The target was a LuxR family transcriptional regulator from Burkholderia ubonensis.

Target sequence: MKPDLLIVDIDLDGMDGIDLIQRVRVKDAAVKILVFSGYSAELFALRCRTAGANGYVNKSEDVTHVLSAANAVLAGFHCFPMDINAAASGSGADAAFATLSERELTVLRYLAKGLSNKEIGDSLSLSNKTISTHKGNILAKLGFTNVVDLAAFAKAHHLI

Starting binder: MDLDEALEIVLADPFRGFRERLKALKKGAKREERYYEIPTKNGKVRVRSELYRDPKSGNYYLRHELEDKKGKLILVTPNPTKYVER

Co-folded model of the target and the binder:
């Protein structure tokens, strides 16, 4: 089926919906994709745009805003909240977040929830050593030196 | 656009009737489909709403296909997970 517009809900962990966007875009360059999500636009809108979405609307908005975004996207405009390009180029941690791999984002969310390296490793079938390496890489990419600051970042941006 | 009125109705309550539809799947159906039409200023919009359970994962998937008389197609895929777990 080849819709003119796909409205995608990426709630829960956010990664399944972003993977869907990517898979749809690989198969169809023309379809318009509008993301409809409760997740923080500051952190997820750029990832969705990179995956191939044409717009991003938060679920807190009135339905009339969603309709306006759908119409704009169908007309060929991109419809993302705020100046997503300025945020990406000017913000250290926010810009760095966009560069995280799928695996790194999953580990970040577990760390922010307070899971131990063992608990994360058990969930992902990875060794404690591998999780520790990912933790170090995530902290370095985001410019943090400890998990407490990482958790504060995650809470401030509604990742948890 | 021609689909505005229909899309507004679907987006206002994407889980309308979900619990009754879920009961049908729990009786053994692999999918539950509903077809209806929404009258609009520019003609009727056909809606095909599908609730599907993947037997391997056990996950539920919900989608609404809205099509106007000119064949323009909008697909809405709300995530029903929270509504299944109640």

All structures described here, and all gains, losses and neutral effects, were computed rather than measured.

The short version for phenylalanine in place of the binder's Lys72, glycine in place of Val76 and alanine in place of Thr81: far worse predicted binding. Lys72 and Val76, in the binder's fourth strand, had rested against target Asp4 and Ile7, while Thr81 in the third helix only grazed the target. No reliable complex emerged. Glycine may have loosened the strand, but the mutations could not be separated.

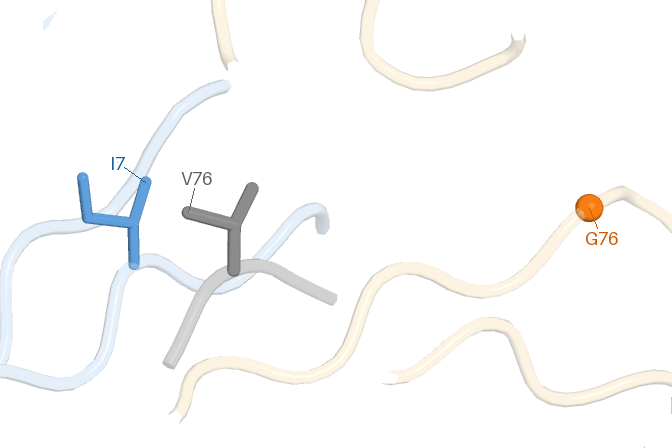
Glycine in place of Val76, overlaid on the earlier pose by target Ile7, with the old side chain gray, the new residue orange and the target blue. Dashes in these pictures mark polar contacts in a single prediction; some don't hold up in repeat predictions, and the text doesn't count them.

Methionine in place of both Asp4 and Glu65, with tryptophan in place of Leu7, rendered the modelled binder far less sticky. In the first helix, Asp4 had hydrogen-bonded to target Asn71 and Leu7 had nestled against target Ile7 and Leu67; Glu65, in the third strand, had touched target Met1. The placement became uncertain, perhaps through crowding or the lost hydrogen bond.

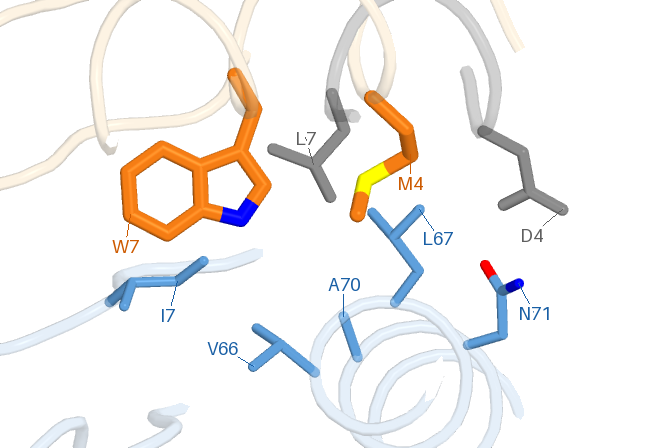
Tryptophan at 7 and methionine at 4, near target Ile7, Leu67 and Asn71.

With asparagine in place of Asp4, the binder was predicted to bind less strongly. The hydrogen bond to target Asn71 survived, but the binder's Met1 stopped packing against that residue. A charged carboxylate may have made the better partner.

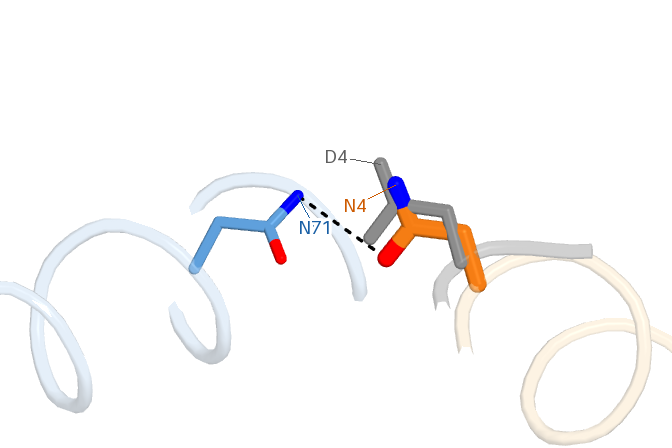
Asparagine in place of Asp4, beside target Asn71.

For valine in place of Leu11, also in the first helix, the forecast was worse binding. The shorter side chain kept target Val63 and exchanged target Val66 for Phe36. Leucine's reach, or its greater comfort in a helix, probably mattered.

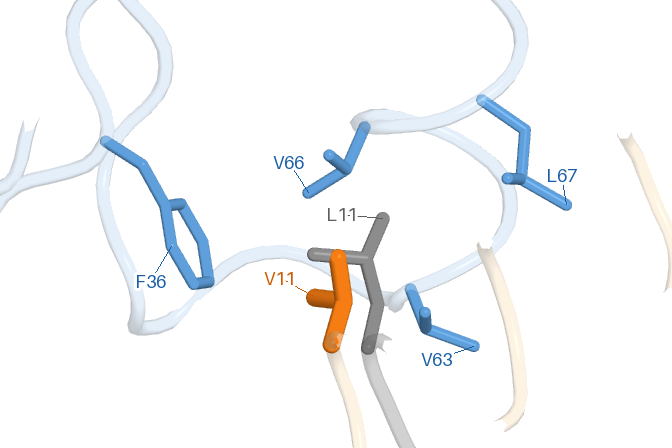
Valine in place of Leu11, among target Phe36, Val63 and Val66.

Histidine in place of Leu7, methionine in place of Leu73 and valine in place of Ile74 left the binder far less sticky in the prediction. Leu73 had covered target Met1 and Pro3 while pairing its backbone with target Asp4 and Leu5, and Ile74 had leaned on target Leu5. No convincing pose remained. The strand mutations were conservative, making the polar histidine a suspect.

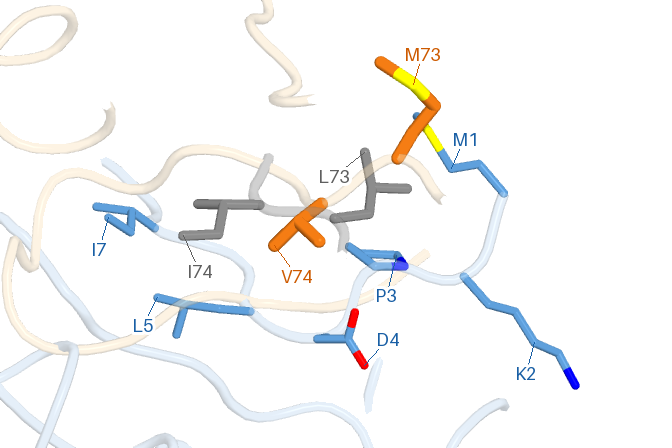
Methionine at 73 and valine at 74, overlaid on the earlier pose near target Met1, Pro3 and Leu5.

Given glutamine in place of Leu7, tyrosine in place of Leu73 and glutamate in place of Ile74, the binder was expected to bind far less strongly. It could not be placed reliably. Polar groups at 7 and 74 would have faced greasy target side chains, a plausibly costly burial.

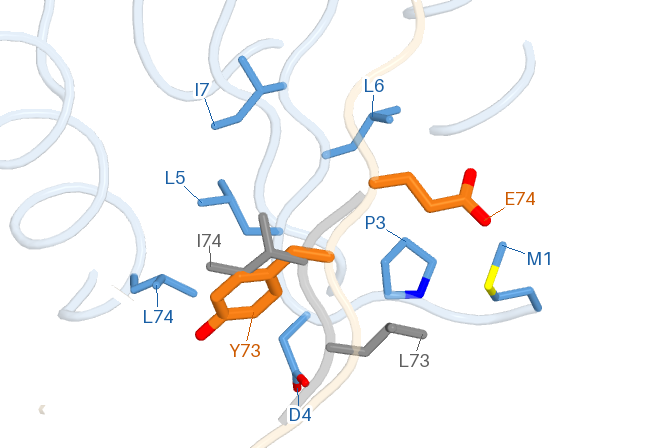
Tyrosine at 73 and glutamate at 74, overlaid on the earlier pose near target Pro3 and Leu5.

Tyrosine in place of Leu75, in the fourth strand, came down to worse predicted binding. Leucine had packed against target Pro3 and Leu6, with backbone bonds to target Leu5 and Ile7. In a shifted pose, tyrosine met target Ile7 and hydrogen-bonded to target Asp9, and the binder's Tyr61 reached target Asp16. These gains apparently failed to repay the contacts lost.

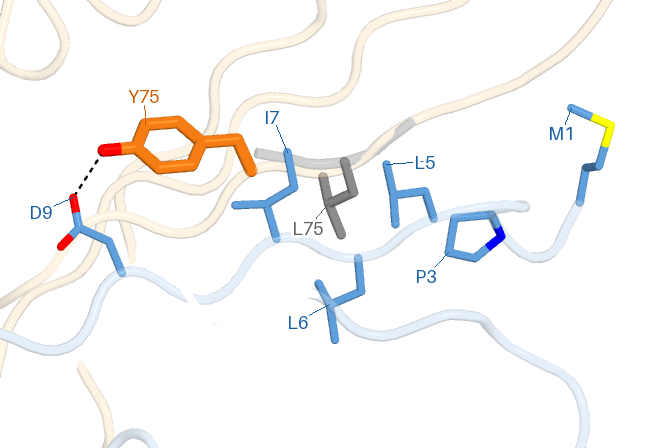
Tyrosine in place of Leu75, with target Pro3, Leu6, Ile7 and Asp9.

Glutamine in place of Leu7, on its own, made the modelled binder far less sticky. This single mutation sufficed to erase any dependable pose, suggesting that the patch around target Ile7 and Leu67 needed a hydrophobic partner.

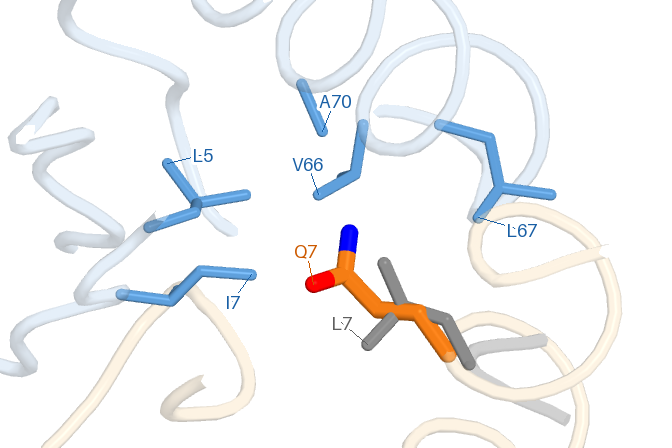
Glutamine in place of Leu7, overlaid on the earlier pose near target Ile7 and Leu67.

With histidine in place of both Lys72 and Leu73, and phenylalanine in place of Leu75, the binder was predicted to bind about as strongly. His72 only brushed target Asp4, but His73 and Phe75 both packed against target Met1 and Pro3. The backbone pairing persisted, which probably explained the tolerance. The starting binder remained the working design.

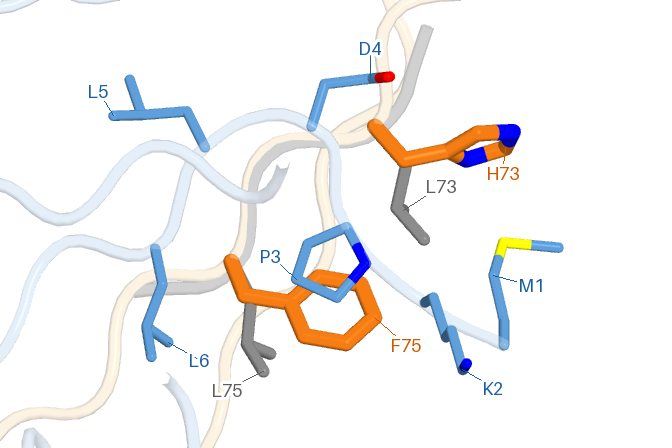
Histidine at 73 and phenylalanine at 75, near target Met1, Pro3 and Leu5.

The short version for phenylalanine in place of Glu8: little predicted change. The ring lay on target Val63 and Leu67, as the glutamate had, and the binder's Thr81 picked up target Gly14. Extra hydrophobicity at this first-helix position brought no evident benefit and was not kept.

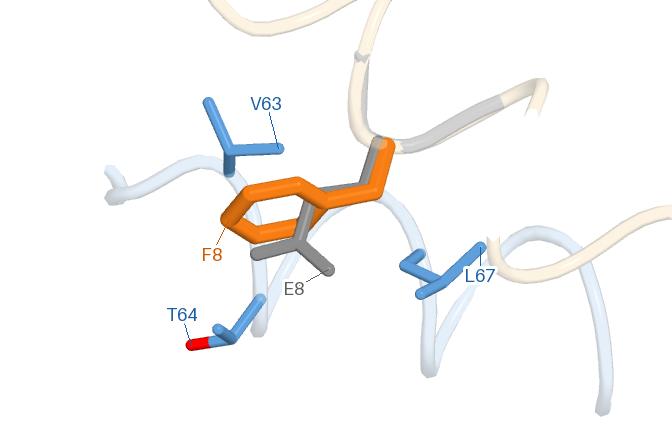
Phenylalanine in place of Glu8, beside target Val63 and Leu67.

Isoleucine in place of Thr77, in the fourth strand, rendered the binder stickier in the model. Threonine had bonded to the backbone of target Ile7 through both main chain and hydroxyl. Isoleucine gave up the hydroxyl but packed against target Leu6 and Val8 and extended the backbone pairing to target Asp9, whose bond to the binder's Asn79 disappeared. A greasy, strand-favoring residue seemed to suit this spot, and this became the working design.

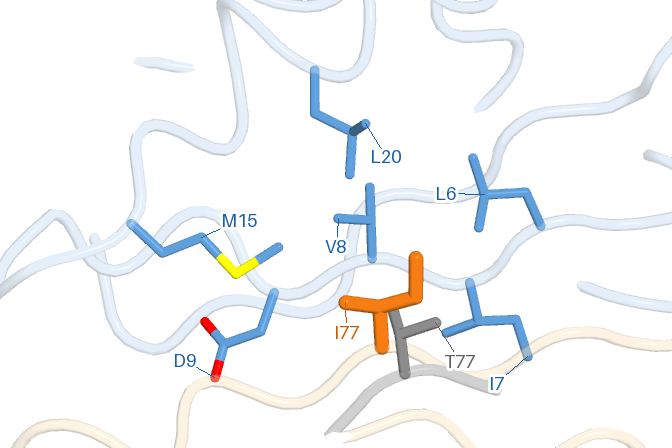
Isoleucine in place of Thr77, along target Leu6, Ile7, Val8 and Asp9.

Once isoleucine stood in place of Lys82, the binder was expected to bind far less strongly. No trustworthy complex formed, although this third-helix lysine had made no lasting target contact. The contacts did not explain the loss.

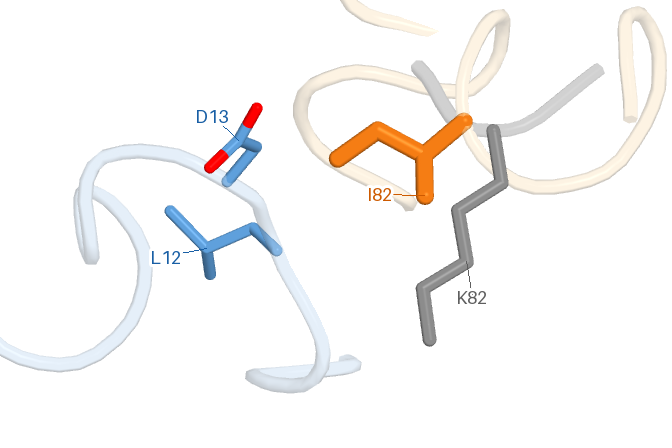
Isoleucine in place of Lys82, near target Leu12 and Asp13.

For glutamine in place of Leu11, serine in place of Leu73 and alanine in place of Lys82, the forecast was far worse binding. Gln11 lost leucine's packing on target Phe36 and Val66, Ser73 kept its backbone bonds but uncovered target Met1 and Pro3, and Ala82 merely skimmed the target. The binder's Met1 also let go of target Asn71 and Leu74. Backbone pairing apparently could not make up for these losses.

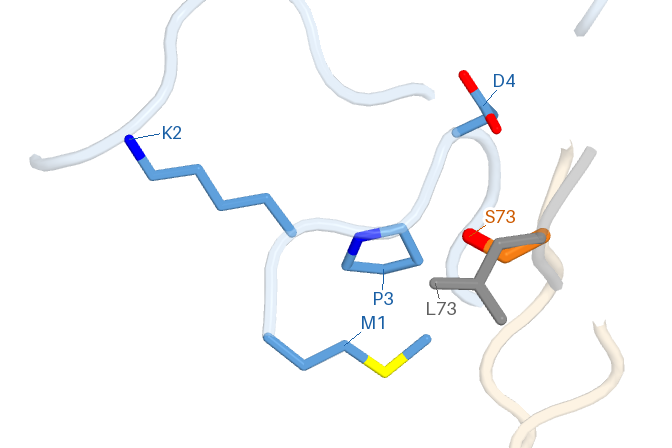
Serine in place of Leu73, beside target Met1, Pro3 and Asp4.

Asparagine in place of Leu7, tryptophan in place of Leu73 and valine in place of Lys82 left the modelled binder far less sticky. There was no credible pose to inspect. Mutations at 7 and 82 had each been damaging alone, so tryptophan could not be singled out.

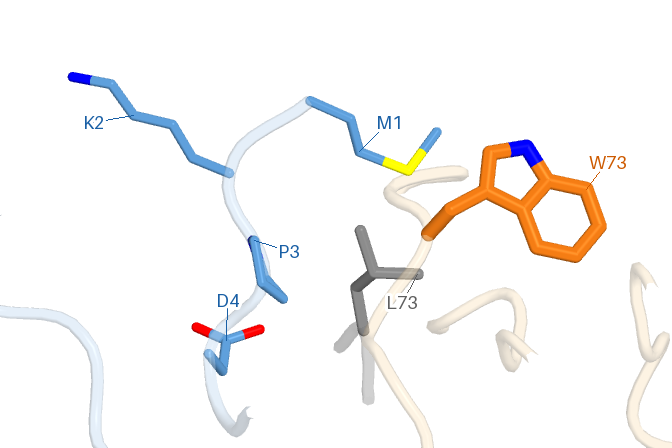
Tryptophan in place of Leu73, overlaid on the earlier pose near target Met1 and Pro3.

With phenylalanine in place of Tyr36, arginine in place of Gly71 and isoleucine in place of Leu73, the binder was predicted to bind more strongly. Position 36, in the first strand, stayed out of contact, while Arg71 reached from its loop to target Asp4 and Leu74. The fourth strand slipped by one residue: Lys72 took over the backbone bonds of position 73, and Ile73 now faced target Leu5 and Ile7. The binder's Phe15 gained target Leu12, and its Tyr61 hydrogen-bonded to target Arg23. The new register may have fitted better, though no single mutation could claim the credit. All three joined the working design.

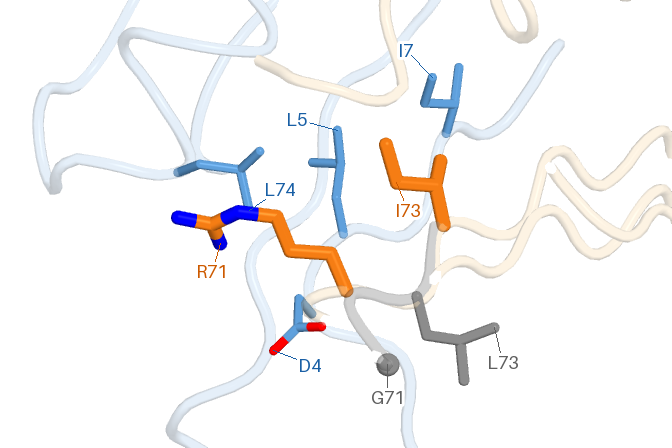
Isoleucine at 73 and arginine at 71, with the old binder overlaid on the new pose near target Asp4, Leu5, Ile7 and Leu74.

Glycine in place of Arg71, threonine in place of Ile73 and leucine in place of Val84 amounted to little predicted change. The arginine's contacts vanished, Thr73 still met target Leu5 and Ile7, and position 84 in the third helix stayed clear of the target. Arginine thus seemed dispensable, at least in this combination. The working design stood.

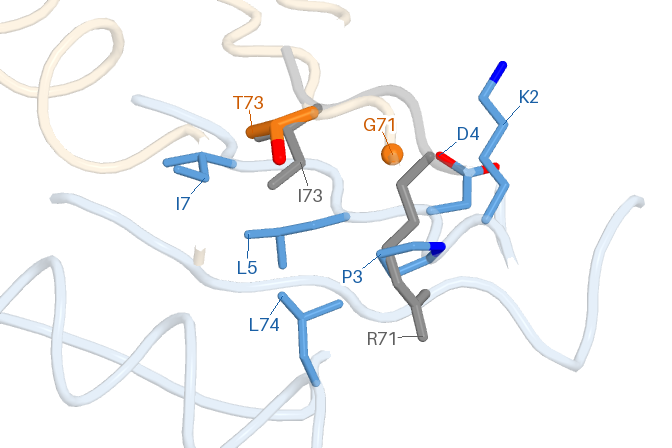
Threonine at 73 and glycine at 71, near target Asp4, Leu5, Ile7 and Leu74.

Arginine in place of Lys70 rendered the modelled binder no more or less sticky. Either residue only grazed target Asp4 from the loop, and the charge was unchanged. Lysine stayed.

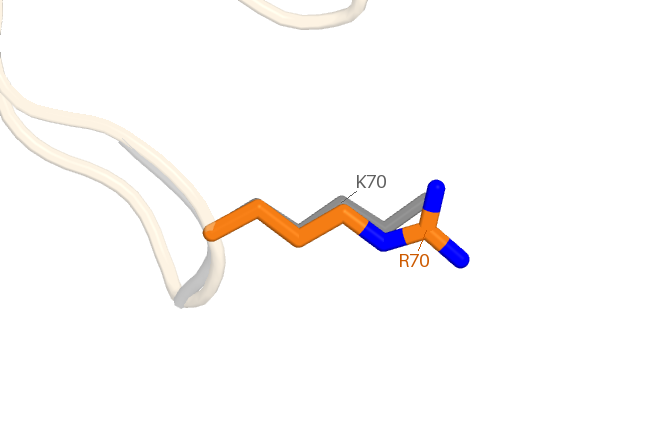
Arginine in place of Lys70, with no target residue near enough to draw.

With leucine in place of Ile74, the binder was expected to bind about as strongly. Both isomers packed against target Pro3 and Leu6 and paired with the backbone of target Leu5 and Ile7, although the binder's Val76 lost target Val8. The mutation was not kept.

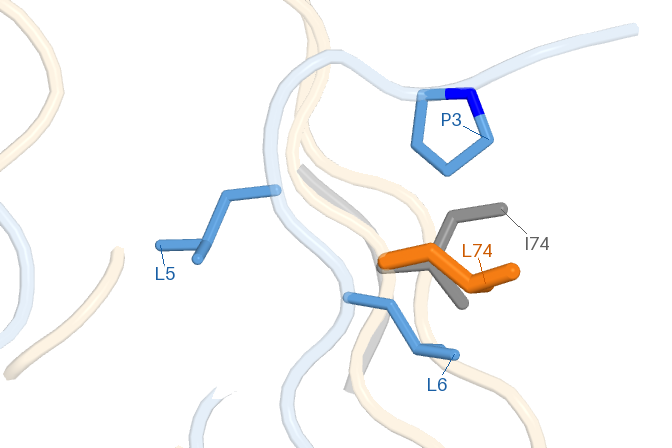
Leucine in place of Ile74, beside target Pro3, Leu5 and Leu6.

The best design therefore carried Phe36, Arg71, Ile73 and Ile77. It had a confidently modelled interface and was predicted to bind far better than the starting binder.

Final binder: MDLDEALEIVLADPFRGFRERLKALKKGAKREERYFEIPTKNGKVRVRSELYRDPKSGNYYLRHELEDKKRKIILVIPNPTKYVER

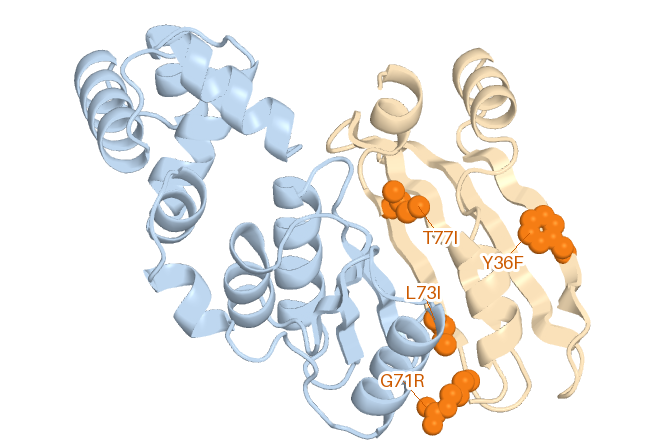
The final complex, with the target pale blue, the binder pale orange and the mutated side chains as orange spheres.

Overall, the predictions favored a binder strand paired with the target's backbone from Asp4 to Asp9. In the final register, binder positions 72, 74 and 76 made those bonds, with aliphatic side chains at 74 and 76 against target Leu6 and its neighbors, and Ile73 and Leu75 covering target Ile7. Alongside, the first helix did best with leucine at 7 against target Ile7 and Leu67, leucine at 11, and aspartate at 4 bonded to target Asn71. Polar contacts completed the rim: binder Tyr61 with target Arg23, and binder Asn79 and Lys82 with target Asp13, the lysine forming a salt bridge despite the nearby like charge of target Arg109. The predictions argued against a polar residue at 7, a shorter one at 11, a hydrophobic one at 82, and tyrosine at 75 in the original register.